Designing a nanobody against a surface-adhesin protein E-like domain

This site poses a problem of mixed chemistry. Its strands and loops set aromatic and aliphatic side chains among acidic and basic ones, so a binder has to cover greasy surface without stranding charges away from water. The target is a surface-adhesin protein E-like domain-containing protein from Sphingopyxis sp. YR583, and the binder is a nanobody. All structures and binding outcomes here come from computation, with none measured.

Target sequence: MKLMLLAAAAVALVPSAASAREWVVIGNDEHGWRWQMDRQADRLEGDHVYVWARSDLPPGATKVYSPSNWYFKIDCRHGTIRALRMIVYDKASGRQLEERSNPDDVGGADMAEPKSGSIHETIVGHRCYNPDF

Starting nanobody: QVQLVESGGGSVQAGGSLRLSCAASGVISDIYIMGWFRQAPGKQREFVAAISPRYGDTYYADSVKGRFTITRDNAKNTMYLQMDSLKPEDTAVYYCNALVLTPRLTFESYWGQGTQVTVSS

Folding the sequences together gives this model.
Amino acid sequence: MKLMLLAAAAVALVPSAASAREWVVIGNDEHGWRWQMDRQADRLEGDHVYVWARSDLPPGATKVYSPSNWYFKIDCRHGTIRALRMIVYDKASGRQLEERSNPDDVGGADMAEPKSGSIHETIVGHRCYNPDF
Amino acid sequence: QVQLVESGGGSVQAGGSLRLSCAASGVISDIYIMGWFRQAPGKQREFVAAISPRYGDTYYADSVKGRFTITRDNAKNTMYLQMDSLKPEDTAVYYCNALVLTPRLTFESYWGQGTQVTVSS
């Protein structure tokens, strides 16, 4: 005689450390925008690492313009990077204003070595080559 | 893919006003930010002002806040810089700039040829 245990499988989807993203300031770009990068990769897939970064204007901008979140695909084997998404937010309300996407179904031809001295080079360096990051 | 043509430079006495124009043509729907930079002889180029065509947001260098106003005429694809209360320190070549956001989600920078502004004591 089987005892029927009604286990409601409450799979507590423990949001991983992703429920508390750790934003690390990584510098300014050539346009004066301040950049931060999530310390944790969002996804690992073969040789590819996927990370969130965000950009904002330095203090003193005259109006809310757009913290932006950026989703990058990085190939640490070749030191290449491309952006997959850019999401623009209204600074005051936090509402999403715009999203642009560059789908991941494009082959490796869209992966490129970052320009020397660029914020993209810094992102690759932190994700791929900085063991303390 | 974007061409920028500045106009409106010239000479004025300190305390005077000038209005610069920058007309954009080509693939202008992808312009993300337009702005003005300036360069005095022997100095580095410095940021002056910028405007987002899509959102209308404006940015100003501290040295020009309250004296300069950037606007855009959407119908003409032209950006303006109204420069009031001009000082000799504002003497420079002024460059129009456009940041284009490409389909690859990268920024490409385009520059005009510059227009001279001279402010006399």
């Amino acid at each position: 005689m089987k005892l029927m245990l009604l286990a409601a499988a409450a799979v507590a989807l423990v949001p991983s450390a992703a429920s508390a993203r750790e934003w690390v300031v990584i510098g300014n770009d050539e346009h004066g925008w301040r950049w931060q990068m999530d310390r944790q990769a969002d996804r690992l897939e073969g040789d590819h690492v996927y990370v969130w970064a965000r950009s904002d204007l330095p203090p003193g901008a005259t109006k809310v313009y757009s913290p932006s979140n950026w989703y990058f695909k990085i190939d640490c084997r070749h030191g290449t990077i491309r952006a997959l998404r850019m999401i623009v937010y209204d600074k005051a309300s936090g509402r999403q204003l715009e999203e642009r996407s560059n789908p991941d179904d494009v082959g490796g031809a869209d992966m490129a070595e970052p320009k020397s001295g660029s914020i993209h080079e810094t992102i690759v360096g932190h994700r791929c080559y900085n063991p303390d990051f | 893919q974007v061409q920028l043509v500045e106009s409106g430079g010239g000479s004025v006495q300190a305390g005077g006003s000038l209005r610069l124009s920058c007309a954009a043509s080509g693939v202008i729907s992808d312009i993300y930010i337009m702005g003005w930079f300036r360069q005095a002889p022997g100095k580095q180029r410095e940021f002056v002002a910028a405007i987002s065509p899509r959102y209308g947001d404006t940015y100003y260098a501290d040295s020009v806040k309250g004296r300069f106003t950037i606007t855009r005429d959407n119908a003409k694809n032209t950006m303006y810089l109204q420069m009031d209360s001009l000082k000799p320190e504002d003497t420079a070549v002024y460059y129009c700039n456009a940041l284009v956001l490409t389909p690859r989600l990268t920024f490409e920078s385009y520059w005009g040829q510059g227009t001279q502004v001279t402010v006399s004591s």

Residues are numbered sequentially along each chain, not by an antibody scheme. Each trial makes one or more swaps in the parent, the best nanobody so far, and is compared with it.

Trial 1 combines S52V in CDR2 with L105Y in CDR3, and is predicted to diminish binding greatly. In the parent, S52 has no lasting target contact, while L105 rests against target A83, R85, R100 and N102. The variant has no reliable pose. Tyrosine may be too bulky there, but the two swaps cannot be separated.

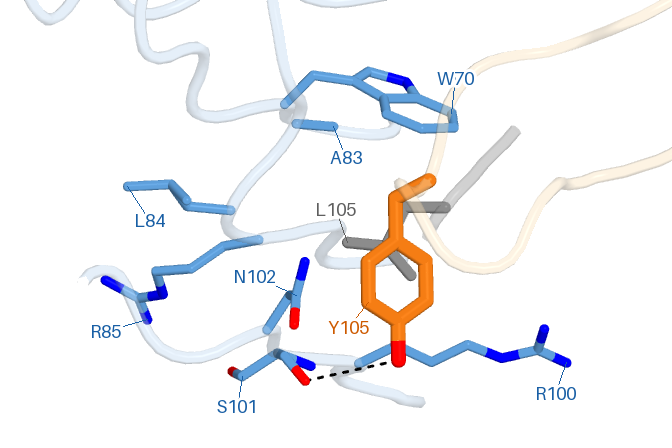
L105Y near target A83, R85, R100 and N102, with the old side chain gray, the new one orange and target residues blue. Each close-up shows one of several predicted models, with close polar atoms joined by dashes; the text counts only contacts that most of the models share.

Trial 2, L105N alone, is also predicted to diminish binding sharply. No dependable pose remains. Arginine has a hydrocarbon stem beneath its charged tip, so the patch around target R85 and R100 may be greasier than it looks, and a poor home for a small amide.

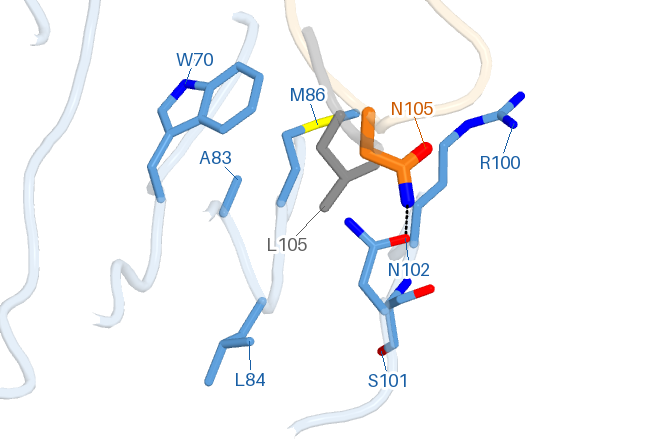
L105N with target A83, R100, N102 and their neighbors.

Trial 3 pairs R54Y in CDR2 with P103A in CDR3, and predicted binding is about unchanged. Binder R54 forms a salt bridge with target E98 but also lies near the like charge of target R100, whereas tyrosine only grazes E98. Losing an attraction and a repulsion together may cancel out. Binder A103 gains a backbone hydrogen bond to target N102, which proline hardly reaches. The parent stays.

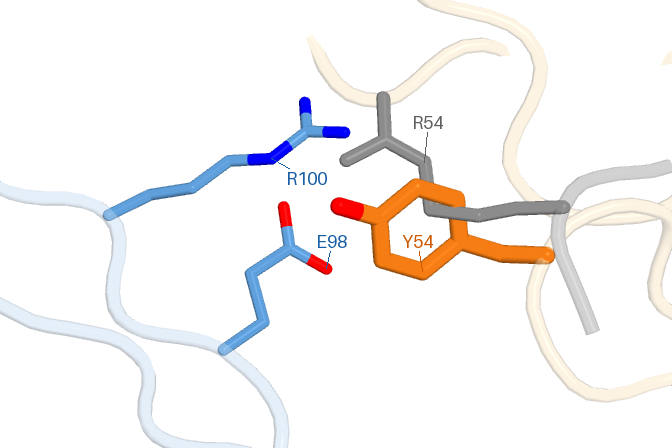
R54Y beside target E98 and R100.

In trial 4, R54Y with L105M is predicted to diminish binding severely. The model cannot place this variant with confidence. Since R54Y was tolerated in the previous pairing, suspicion falls on methionine, which is nonpolar but longer and more flexible than leucine.

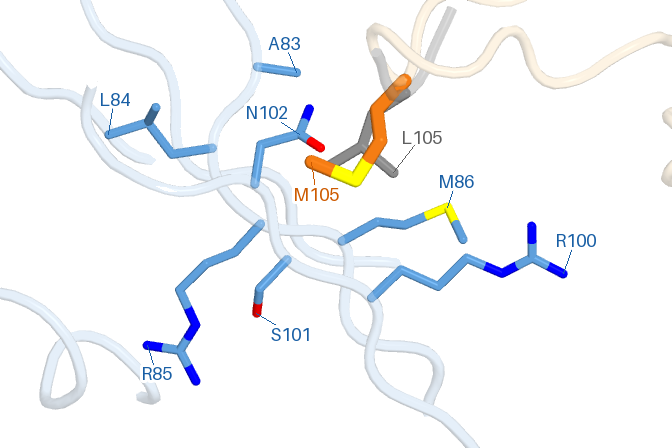
L105M among target A83, R85, R100 and N102.

Trial 5 makes L105Q, and again the swap is predicted to diminish binding greatly. Leucine's contacts give way to an uncertain pose. Taken together, the variants at this position suggest that the target patch needs both the nonpolar surface and the compact, branched shape of leucine.

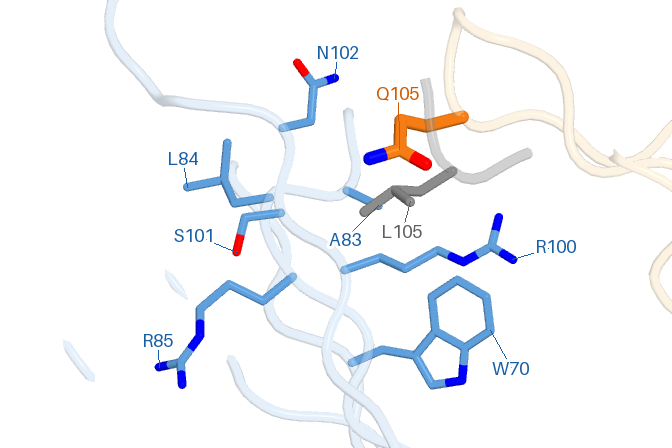
L105Q laid onto the parent's pose, near target A83, R85, R100 and N102.

Trial 6 changes CDR1 with Y32L and I33V, a pair predicted to diminish binding by a wide margin. In the parent, both binder residues lean on target W33, and Y32 also meets target M86. Smaller side chains may leave the tryptophan poorly covered, though without a credible pose neither swap can be singled out.

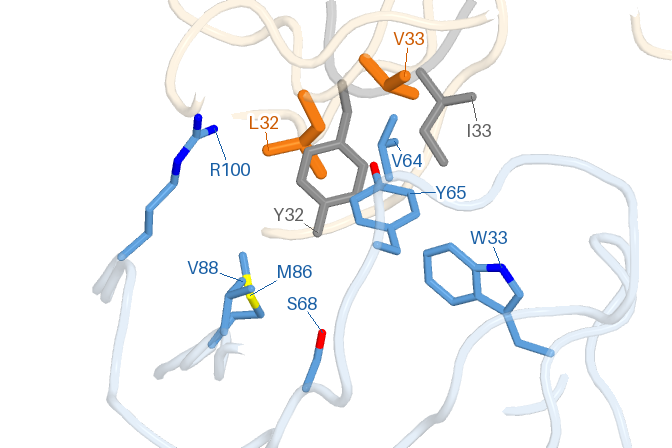
Y32L and I33V around target W33, M86 and nearby residues.

Trial 7, R54L, leaves predicted binding much the same. Leucine gives up the salt bridge and only brushes target E98, while binder L105 picks up target L84. This supports the idea that an arginine caught between target E98 and R100 brings little net benefit. The swap is not kept.

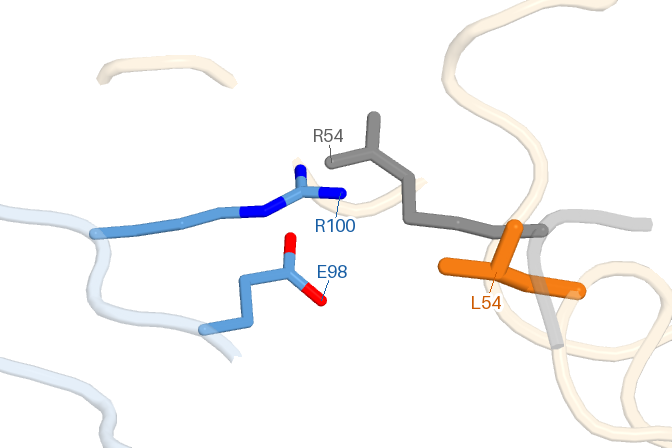
R54L beside target E98 and R100.

Trial 8 makes L99M in CDR3, with no clear change in predicted binding. Leucine lies against target H31, and methionine reaches target W33 as well. The added contact brings no evident reward, so the starting design remains the parent.

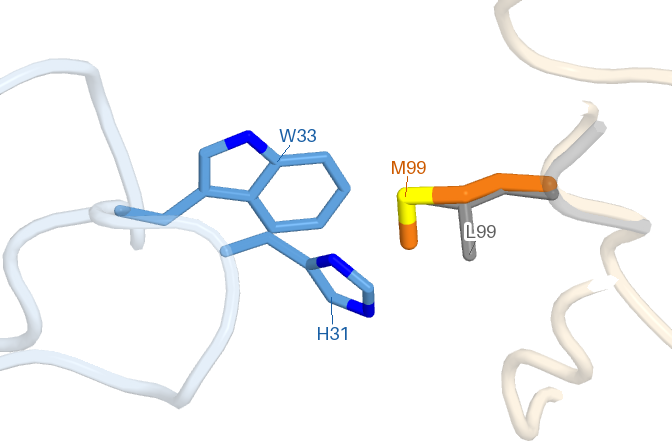
L99M with target H31 and W33.

In trial 9, the CDR3 swap S109D is predicted to boost binding. Serine has no persistent contact, but aspartate hydrogen bonds to target H31. Elsewhere, binder F37 settles against H31, and binder D57 gains contact with target L57 and a hydrogen bond to the backbone of target V64. These gains apparently outweigh placing a negative charge near target E30. This design becomes the parent.

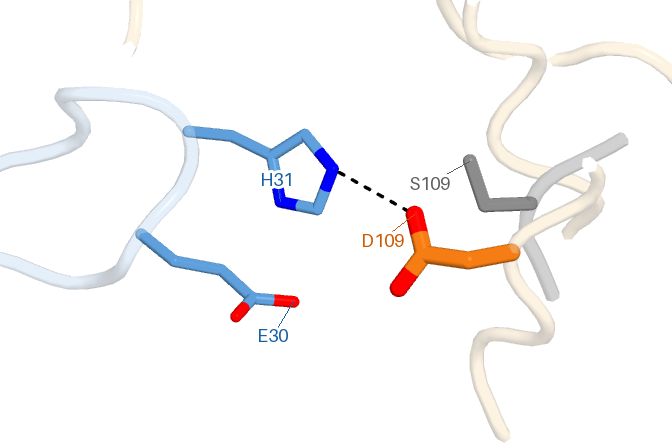
S109D next to target E30 and H31.

Trial 10, L99K, is predicted to diminish binding. Lysine keeps the contact with target H31 and adds a salt bridge to target E30, which looks attractive on paper. However, binder Y32 loses target W33, binder Y55 loses target Y65, and binder D57 loses its hydrogen bond to the target V64 backbone. One new charge pair seems not to pay for a disturbed interface, and the swap is dropped.

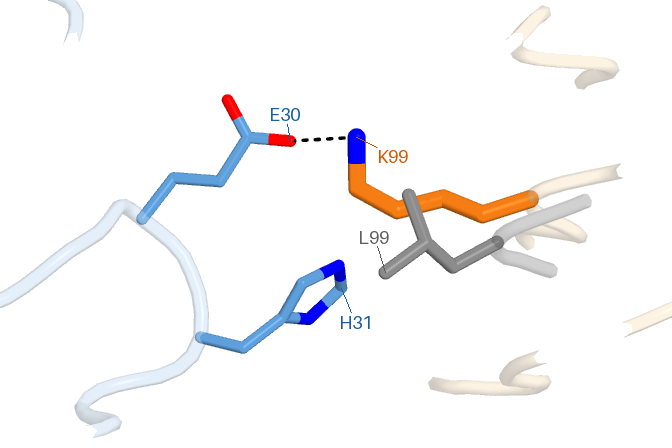
L99K next to target E30 and H31.

Trial 11 joins I33T in CDR1 to S52N in CDR2, and the pair is predicted to boost binding. Threonine only skims target W33, where isoleucine packed, and asparagine gives up serine's faint touch on target Y65. Binder Y59 also loses a hydrogen bond to the target H31 backbone. The contacts do not explain the gain, and neither swap can claim it alone. Both pass into the new parent.

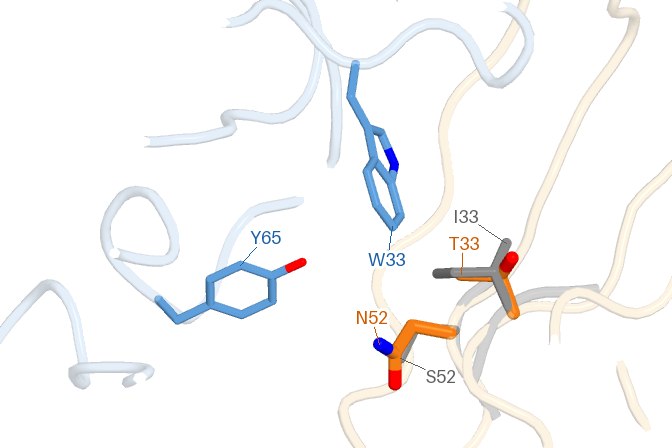
I33T and S52N with target W33 and Y65.

In trial 12, D30E in CDR1 is predicted to diminish binding. Neither acid holds a contact with the target, yet binder K65 loses its hydrogen bond to the target P59 backbone, and binder R104 comes away from target D110. The effect is presumably indirect, and the parent keeps aspartate.

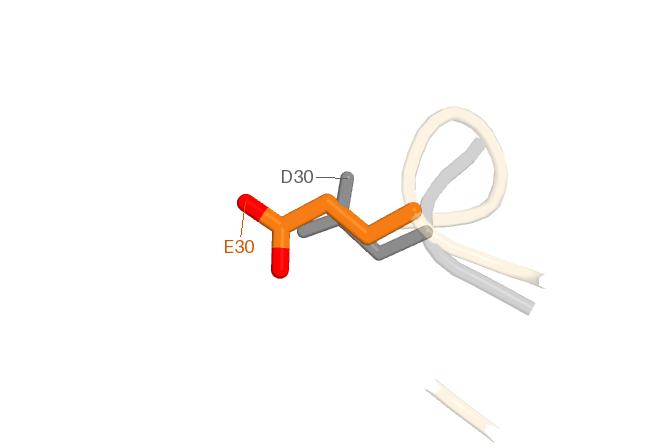
D30E, with no target residue close enough to be drawn.

Trial 13 makes Y59D in CDR2, and predicted binding stays roughly level. Tyrosine hydrogen bonds to target W33 and nestles against it and target L57, P58 and A61. Aspartate instead meets target T62, and the pose shifts. Binder F37 and F47 lose their hold around target H31, while binder A50 and N52 engage target V64 and binder F107 reaches target M86. One set of contacts seems to replace another, and the parent stands.

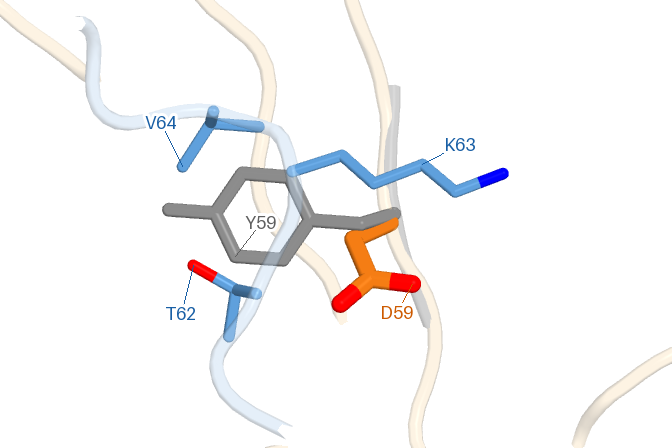
Y59D near target T62, K63 and V64, with the old binder laid onto the new pose.

Trial 14, L99I, is predicted to diminish binding. Both isomers touch target H31 and W33, but with isoleucine, binder F37 loses target E30 and H31, and binder F47 also loses H31. Branching close to the backbone may fit this spot less well than leucine or methionine does. The swap is discarded.

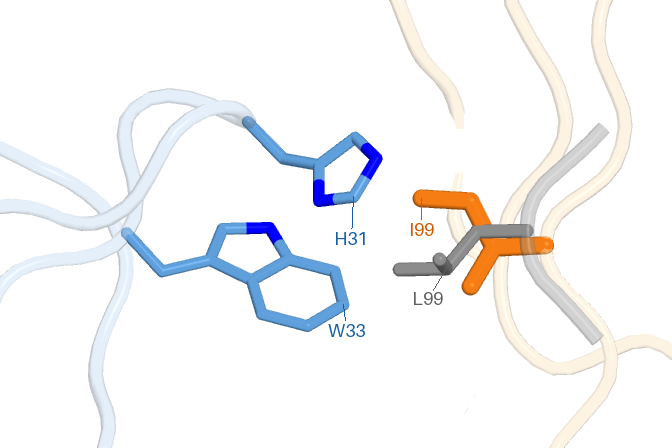
L99I with target H31 and W33.

In trial 15, P53V in CDR2 is predicted to boost binding. Neither residue stays in contact with the target, and the visible gain is binder F47 meeting target G32. Removing proline's ring may let the loop seat differently, though the contacts say little about the cause. The swap joins the parent.

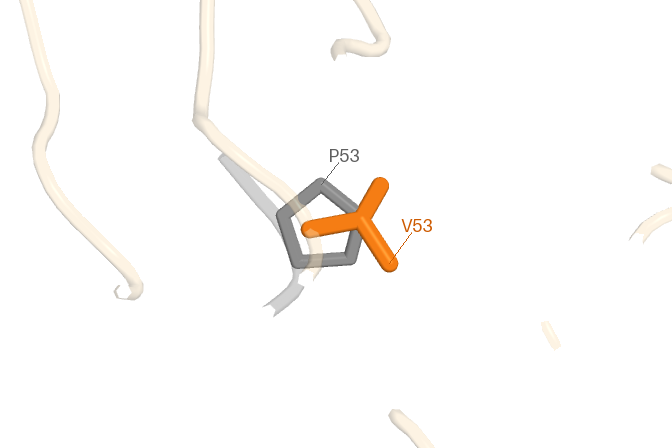
P53V, with no target residue near enough to be drawn.

Trial 16 makes Y32L alone, which is predicted to diminish binding greatly. Tyrosine sits against target W33, while leucine finds no stable partner. Binder T58 also loses a backbone hydrogen bond with target T62, and binder Y59 loses target A61. The aromatic ring probably helps seat the nanobody, and its loss could account for trial 6 as well.

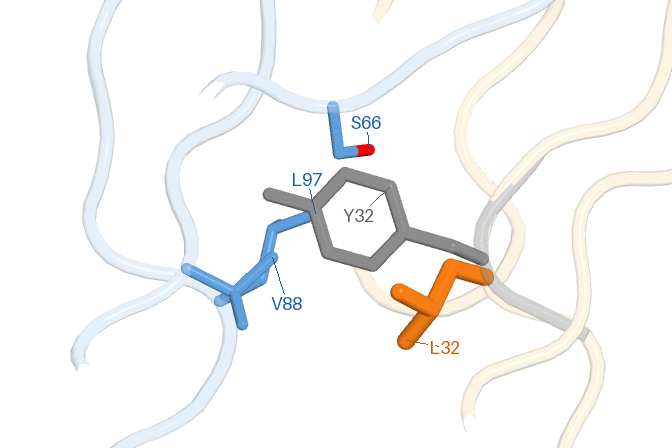
Y32L near target S66, V88 and L97, with the old binder laid onto the new pose.

The best design is the one from trial 15, carrying I33T, S52N, P53V and S109D. It is predicted to bind far better than the start, with a confidently modelled interface.

Final nanobody: QVQLVESGGGSVQAGGSLRLSCAASGVISDIYTMGWFRQAPGKQREFVAAINVRYGDTYYADSVKGRFTITRDNAKNTMYLQMDSLKPEDTAVYYCNALVLTPRLTFEDYWGQGTQVTVSS

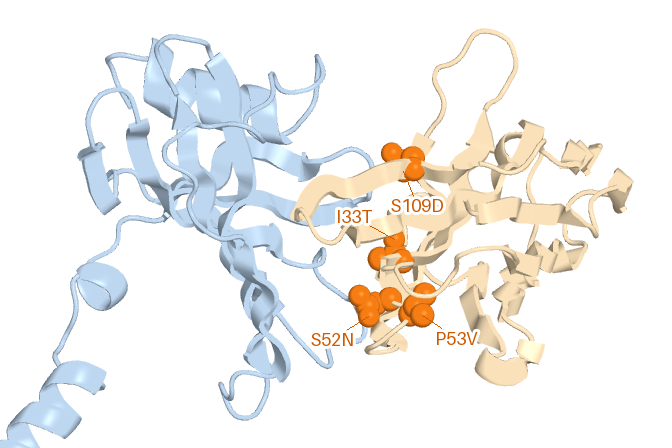
The final complex, with the target pale blue, the binder pale orange and side chains that differ from the start as orange spheres.

The predictions favor a binder that keeps leucine at 105 against target A83, R85, R100 and N102, and tyrosine at 32 against target W33. Around target H31, they favor aspartate at 109 as a hydrogen bond partner and leucine at 99, where methionine is tolerated, with framework F37 and F47 alongside. The best model also uses binder F107 on target W33 and W70, binder Y55 on target V88, L97 and E98, and binder D57 and T58 along the target loop from T62 to Y65, although no trial varies these.

Binder positions 54 and 59 appear more forgiving, while T33 with N52, and V53, are favored despite little direct contact. The swaps to avoid are polar or differently shaped residues at 105, leucine at 32, lysine or isoleucine at 99, and glutamate at 30. At this site, preserving close packing appears to count for more in predicted binding than adding a salt bridge.